User: How can a small helical binder grip a surface where exposed nonpolar side chains on beta strands lie among arginines and lysines? The target is a FAR1 domain-containing protein from rosids.

Target sequence: MDMEVDDGNGRLETSAAGEQSTCDVDTNQEPYVGMDFESEEDARAFYNKYAKQEGFLTRVLSSRKSERDRSIISRGLGCRGGSVNRKQDGQREVCTAMILLKREKSGRWVVRKFVRDHNHPLVVQLQKSRRIIDEKDRKIQELTAELRVKKRLSSAYREQLLKLMKDVEDHNEHLRTKVELVFDNLREFEAKRKEVSDRK

Starting minibinder: SKYDRVLRAMQQLKQKHKDDPNVVDNLSNLIQFFQDGAKIASDSSVIRALQTILENMIEVFEEDGDDPKLVEVLRELLEEVKAAQ

Backbone model:
Amino acid sequence: MDMEVDDGNGRLETSAAGEQSTCDVDTNQEPYVGMDFESEEDARAFYNKYAKQEGFLTRVLSSRKSERDRSIISRGLGCRGGSVNRKQDGQREVCTAMILLKREKSGRWVVRKFVRDHNHPLVVQLQKSRRIIDEKDRKIQELTAELRVKKRLSSAYREQLLKLMKDVEDHNEHLRTKVELVFDNLREFEAKRKEVSDRK
Amino acid sequence: SKYDRVLRAMQQLKQKHKDDPNVVDNLSNLIQFFQDGAKIASDSSVIRALQTILENMIEVFEEDGDDPKLVEVLRELLEEVKAAQ
């Protein structure tokens, strides 16, 4: 189980939903058998993007490596199913949606199999997961703002306290200086009396 | 149970072929799929889903022709899955 949801690249990428008229933006392409990619990473990223747009989570179903150099030569990805809260799902069939990818001799990666159909709802599950994430983000922002306010107030009180302590220290130093001056004057006066009396 | 029979078959095949990393890796993924599926669905549903996944994998891997041992293992598992139903 992925205890840390790696949304990795900032799940804040939903900004372009309303602009459908521009012909140079088409990110909704569906996989098809024969579709090719420059690398496994590109093919996997494409399917993950497709899954995100369609509202399902992916899992690794298959991985094959070359016996010679242990490089990946084949990858199978599938659907994790629809519901995050599975205690309440009842009698649902396990999802068999999947894609199978193979590295060809050229080094390019080709879709060898694509099963589109899911046996569970997609839109409702994505919307529920998004709402949960949004609620947590809102709470984080709220707590962060509250923390900032308290930090500023604490800093202000600390500054006021330090200023007061400094004022007290300055006052004490001033008093000590005055006492020393009085004491020095008395010493000087007493020394003069002795000098005069010693006449002798 | 049918679930236990299929799970045991996967584990036995994995152990039998423990020196083949591709067999081990693929069976590990399928075992995880099977166990995860059984948490949320009936045993019959997860066994049917496993059968479908196996059929799709075998179809592609046979056409590839570059790992006949894995195909053989997957076919053996597929027969156990069919027999358990």
């Amino acid at each position: 189980m992925d205890m840390e949801v790696d949304d990795g690249n900032g799940r804040l990428e939903t900004s372009a939903a309303g602009e459908q008229s521009t012909c140079d933006v088409d990110t909704n392409q569906e996989p098809y058998v024969g579709m090719d990619f420059e690398s496994e990473e590109d093919a996997r990223a494409f399917y993950n993007k497709y899954a995100k747009q369609e509202g399902f989570l992916t899992r690794v179903l298959s991985s094959r490596k070359s016996e010679r150099d242990r490089s990946i030569i084949s990858r199978g990805l599938g659907c994790r199913g629809g519901s995050v809260n599975r205690k309440q799902d009842g009698q649902r069939e396990v999802c068999t949606a999947m894609i199978l990818l193979k590295r060809e001799k050229s080094g390019r990666w080709v879709v060898r199999k694509f099963v589109r159909d899911h046996n569970h709802p997609l839109v409702v599950q994505l919307q529920k997961s998004r709402r949960i994430i949004d609620e947590k983000d809102r709470k984080i922002q709220e707590l962060t703002a509250e923390l900032r306010v308290k930090k500023r107030l604490s800093s202000a009180y600390r500054e006021q306290l330090l200023k007061l302590m400094k004022d007290v220290e300055d006052h004490n130093e001033h008093l000590r200086t005055k006492v020393e001056l009085v004491f020095d004057n008395l010493r000087e006066f007493e020394a003069k009396r002795k000098e005069v009396s010693d006449r002798k | 149970s049918k679930y236990d029979r299929v799970l045991r078959a996967m584990q036995q095949l994995k152990q039998k072929h423990k020196d083949d990393p591709n067999v081990v890796d693929n069976l590990s993924n399928l075992i995880q799929f099977f166990q995860d599926g059984a948490k949320i669905a009936s045993d019959s549903s997860v066994i049917r889903a496993l059968q479908t996944i196996l059929e799709n994998m075998i179809e592609v891997f046979e056409e590839d022709g570059d790992d006949p041992k894995l195909v053989e293992v997957l076919r053996e598992l597929l027969e156990e899955v069919k027999a358990a139903q």

Expert: It has to cover nonpolar groups while accommodating the charges around them. Initially, binder helices 2 and 3 lie across target L61, V94, M98 and L100, and binder carboxylates pair with target R59, R64, K102, R112 and K113. All structures and binding outcomes here are computational predictions, not measurements. Each step is compared with the parent sequence, the best design so far.

User: What does D36G/L70R do?

Expert: Predicted affinity falls sharply, and no reliable pose emerges. Binder D36 gives up its salt bridge to target R59, while position 70, previously against target R64, acquires a like charge. Either could be responsible.

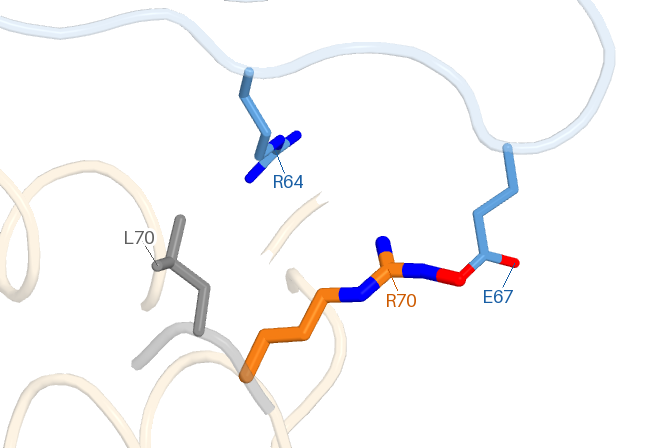
L70R near target R64 and E67, with the old side chain gray, the new one orange and target residues blue. In every panel, a dashed line is a polar contact in that particular model; the text follows the consensus of the predictions, so the two can differ.

User: And S44A/M57H?

Expert: This is predicted to bind better and becomes the parent sequence. In helix 3, M57 only grazes the target, whereas H57 rests against target L61, S62, M98 and L100 and hydrogen-bonds to S62, which loses its bond to binder N26. Position 44 makes no lasting contact either way, so the polar ring is the likelier contributor, though it is not tested alone.

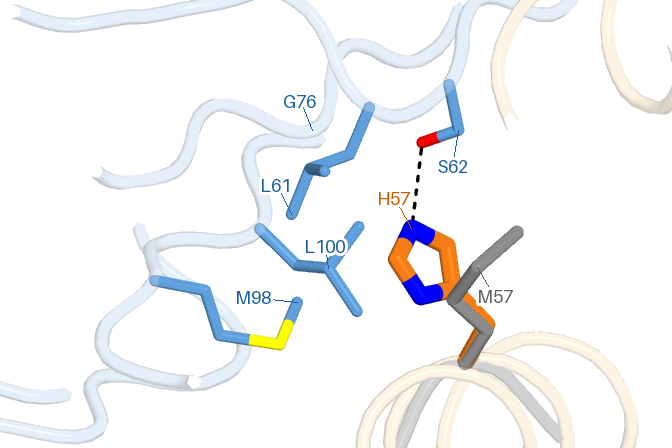
M57H among target L61, S62, M98 and L100.

User: What about N29K/I40L/F61K?

Expert: It is predicted to bind much worse, with no dependable placement. In the parent sequence, N29 touches target L61, I40 brushes target R92, and F61 lies against target R64 and L100. The lysines may sacrifice packing while bringing positive charge to a basic surface.

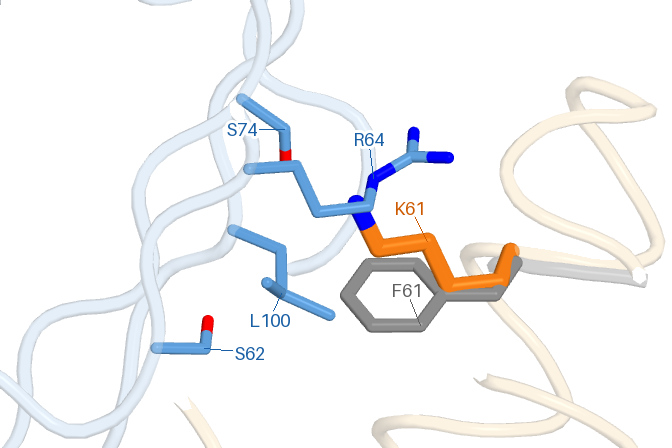
F61K overlaid on the parent's pose, near target R64 and L100.

User: How does I40K/H57M fare?

Expert: Predicted affinity falls. Binder K40 hydrogen-bonds to the backbone of target R80, but M57 loses the histidine's close packing and its bond to target S62. That again suggests H57 is useful, although the lysine may share the blame.

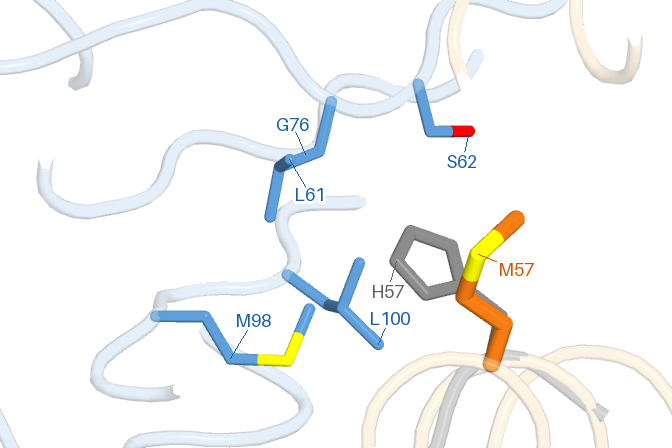
H57M beside target L61, S62, M98 and L100.

User: What happens with F33W?

Expert: Predicted binding is about the same, so F33 stays. Both rings reach from helix 2 to target R59, L61 and V94. The larger one finds no new partner, and binder N29 loses contact with target L61.

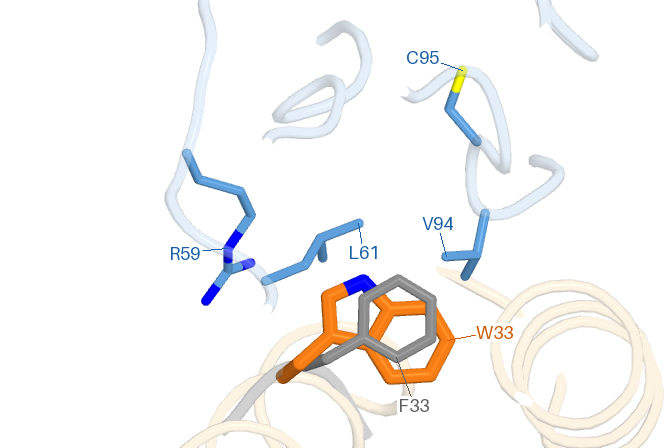
F33W with target R59, L61 and V94.

User: And F33A/I53H/E63L?

Expert: Predicted affinity drops steeply, leaving the pose uncertain. The edits remove the ring at 33, put a polar group where I53 meets target L61 and T96, and eliminate the carboxylate paired with target R112. Their separate costs are unknown.

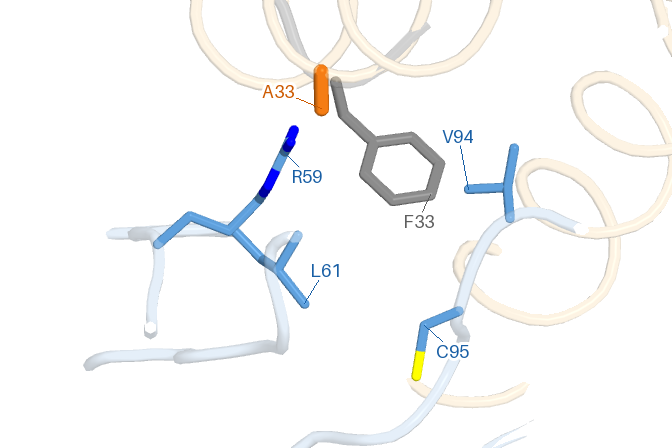
F33A superimposed on the parent's pose, near target R59, L61 and V94.

User: What does I40D do?

Expert: Predicted affinity hardly moves, and the edit is not kept. The helix 2 side chain trades a glancing contact with target R92 for contact with target S83, forming no salt bridge despite the nearby arginines.

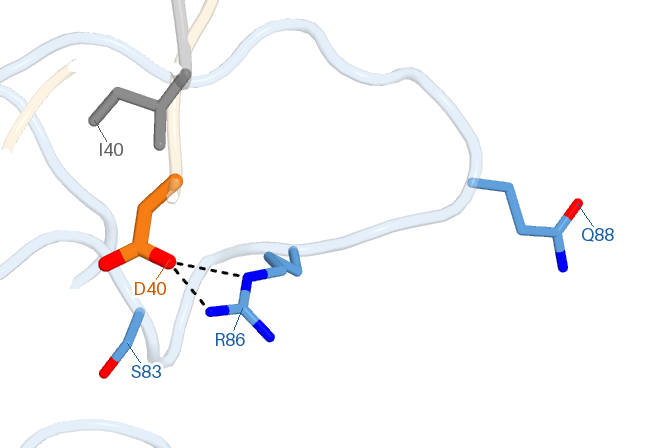
I40D near target S83, R86 and Q88.

User: How about G37M?

Expert: The variant is predicted to bind far worse. Methionine presses against target V94, which glycine only skims, but binder A41 and I53 lose contact with target E93 and T96, respectively. Added bulk on helix 2 probably wedges the surfaces apart.

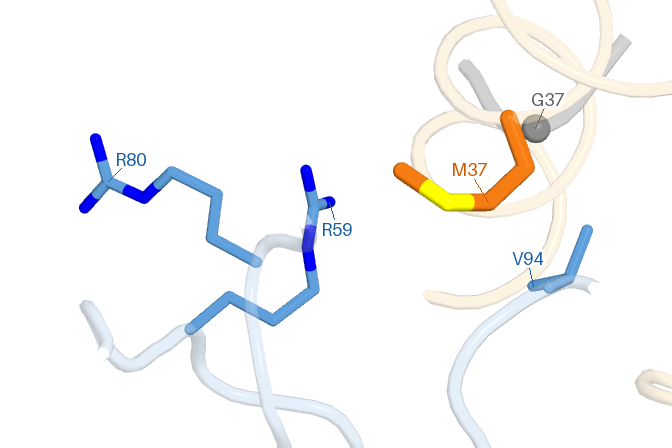
G37M beside target R59, R80 and V94.

User: And A41V/F61I/D66N?

Expert: Predicted binding is much weaker, and the binder cannot be placed with confidence. Valine adds bulk where A41 meets target E93, isoleucine replaces the ring against target R64 and L100, and asparagine removes the charge paired with target K102. Any of these could matter.

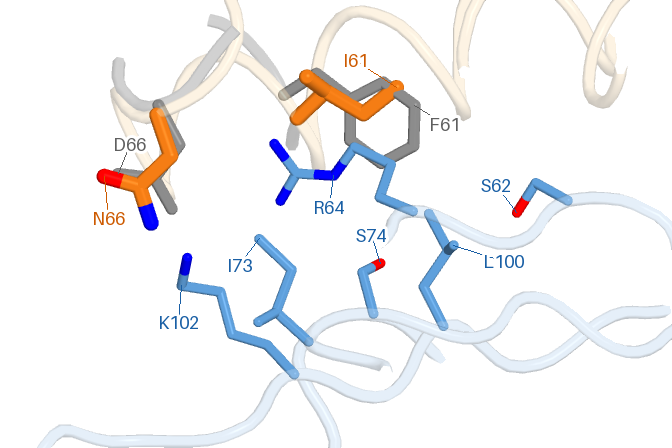
F61I/D66N overlaid on the parent's pose, near target R64, L100 and K102.

User: What comes of I40Q/H57F/F61Y?

Expert: Predicted affinity holds level, and the parent sequence stays. Binder Q40 makes only fleeting contacts. F57 preserves the histidine's packing without its hydrogen bond to target S62, while binder Y61 now bonds to that serine and still meets target R64. One edit may compensate for the other.

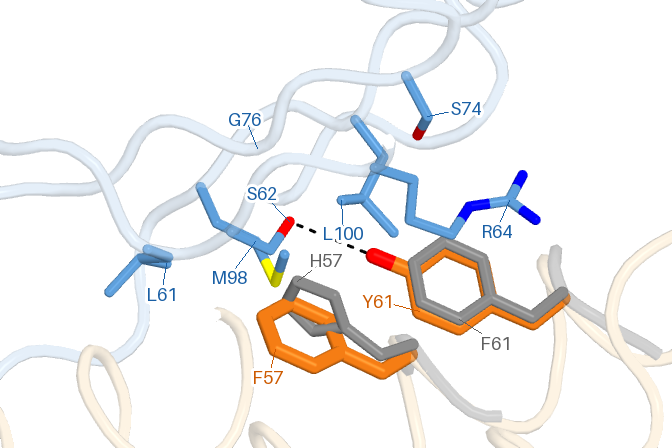
H57F/F61Y among target S62, R64, M98 and L100.

User: What about I40Y?

Expert: Predicted affinity rises, and this single edit is carried forward. Where isoleucine scarcely reaches target R92, tyrosine lies against target R86, R92 and V94, although binder V60 loses contact with target K113. A broad ring plausibly suits the flat guanidinium groups and aliphatic stems of arginines.

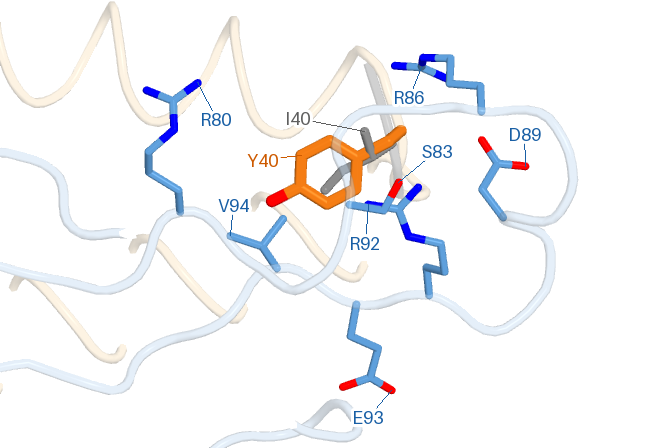
I40Y with target R86, R92 and V94.

User: And A49L/E59L/F61P?

Expert: This step is predicted to bind far worse and yields no trustworthy pose. Leucine may crowd the spot where A49 meets target V94, E59L forfeits a salt bridge to target K113, and proline both removes the F61 ring and risks distorting helix 3.

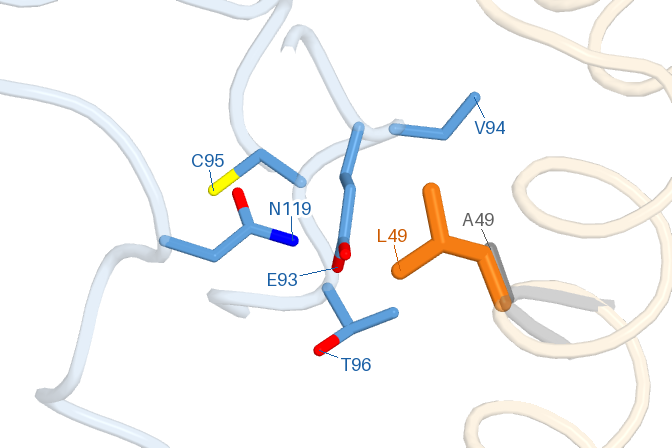
A49L superimposed on the parent's pose, near target E93, V94 and T96.

User: What does E63D change?

Expert: Predicted binding is essentially unchanged, so E63 remains. The shorter acid still pairs with target R112, and binder V60 regains contact with target K113. Charge seems to matter more than reach here.

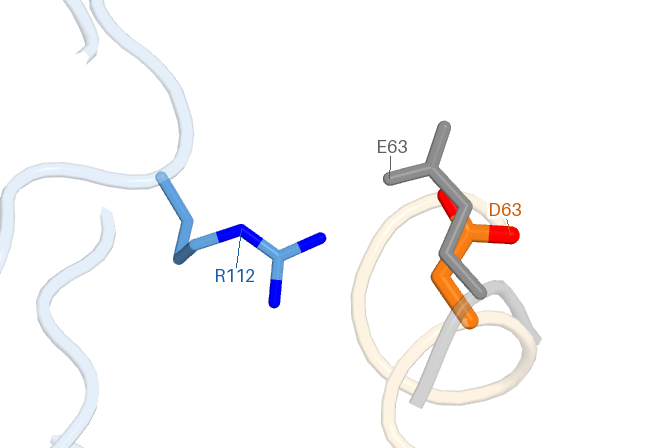
E63D beside target R112.

User: How does Y40E/L70E fare?

Expert: Predicted affinity falls a long way. Binder E40 only brushes the arginines that tyrosine covers, while E70 still touches target R64. Binder D25 gains a salt bridge to target R70, but H57 loses target L61 and M98, suggesting a shifted interface. Acids apparently cannot replace this packing, though neither edit is isolated.

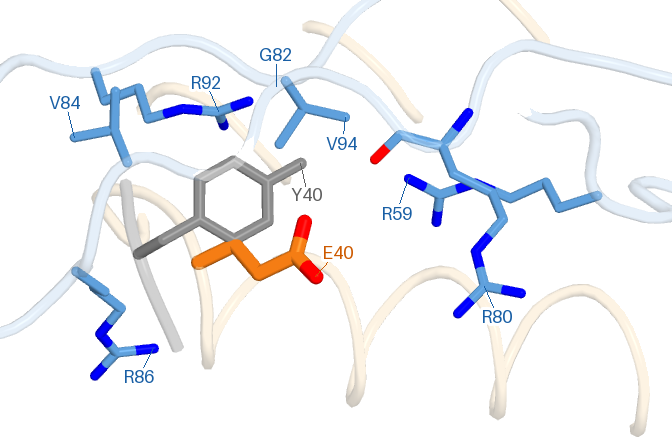
Y40E near target R80, R86, R92 and V94.

User: What about D4E/Q32E/V46A?

Expert: It is predicted to bind better and becomes the parent sequence. Position 4, in helix 1, stays clear of the target, E32 newly grazes target R59, and A46 touches target V94 more lightly than valine does. Binder Y40 also stops packing against target R92. These contacts do not explain the gain.

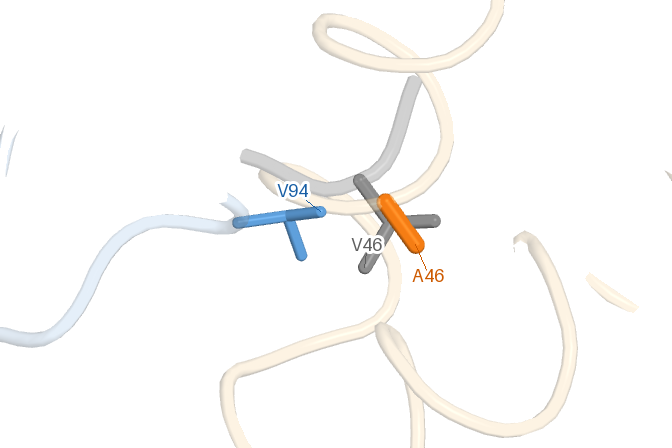
V46A beside target V94.

User: And S45A/D66E?

Expert: Predicted affinity stays about level, so neither edit is kept. Alanine still touches target E93 but loses the serine's hydrogen bonds to it and to the target V94 backbone. In the binder loop, E66 keeps the salt bridge to target K102, loses that to target R64 and meets target I73. The lost bonds may contribute little, or be offset.

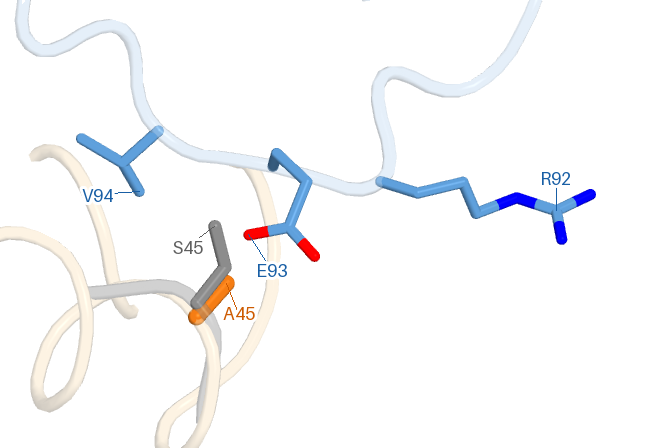
S45A with target R92, E93 and V94.

User: What happens with A41Y/N56E/F61Q?

Expert: Predicted binding weakens greatly. Binder Y41 adds target R86 and V94 to alanine's contacts, and E56 turns a contact with target K113 into a salt bridge. However, Q61 exchanges ring packing against target R64 and L100 for a hydrogen bond to R64, and binder H57 stops packing against target S62 and M98. Lost central packing may outweigh the additions.

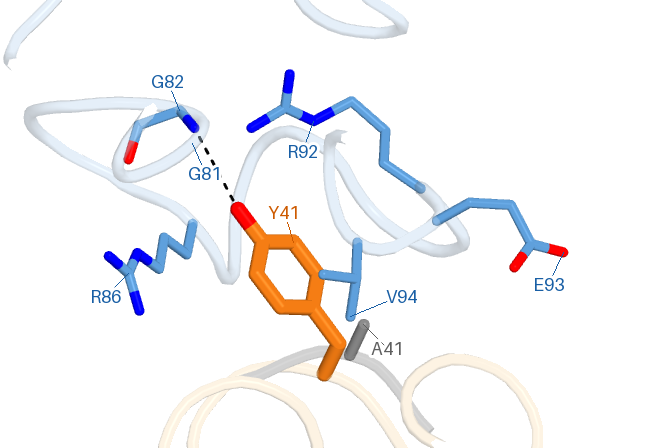
A41Y among target R86, R92, E93 and V94.

User: Which design comes out best overall?

Expert: The one carrying D4E/Q32E/I40Y/S44A/V46A/M57H. It is predicted to bind far better than the start, with a confidently modelled interface.

Its sequence: SKYERVLRAMQQLKQKHKDDPNVVDNLSNLIEFFQDGAKYASDASAIRALQTILENHIEVFEEDGDDPKLVEVLRELLEEVKAAQ

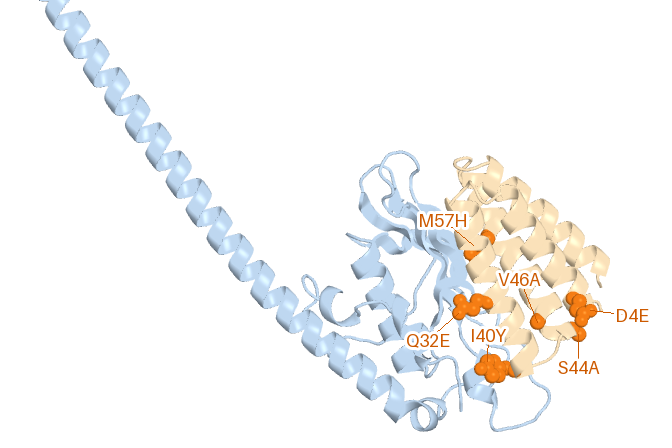
The final complex, with the target pale blue, the binder pale orange and side chains that differ from the start as orange spheres.

User: So what does this target want from a binder?

Expert: The predictions favor rings along helices 2 and 3: phenylalanine or tryptophan at 33 over target L61 and V94, tyrosine at 40 against target R86, histidine at 57 by target S62 and M98, and phenylalanine at 61 against target R64 and L100. The binder pair F57 and Y61 appears to be a comparable alternative that also supplies a hydrogen bond to target S62.

Around these, the favored designs keep acids at binder 36, 59, 63, 64 and 66, facing the target's arginines and lysines, and small residues at 37, 41 and 49, near target E93 and V94. The predictions disfavor bulk at 37, judging by methionine. Every variant lacking an aromatic ring at binder 61, or placing a charge at binder 70, is also predicted to bind much worse, though always in company with other edits.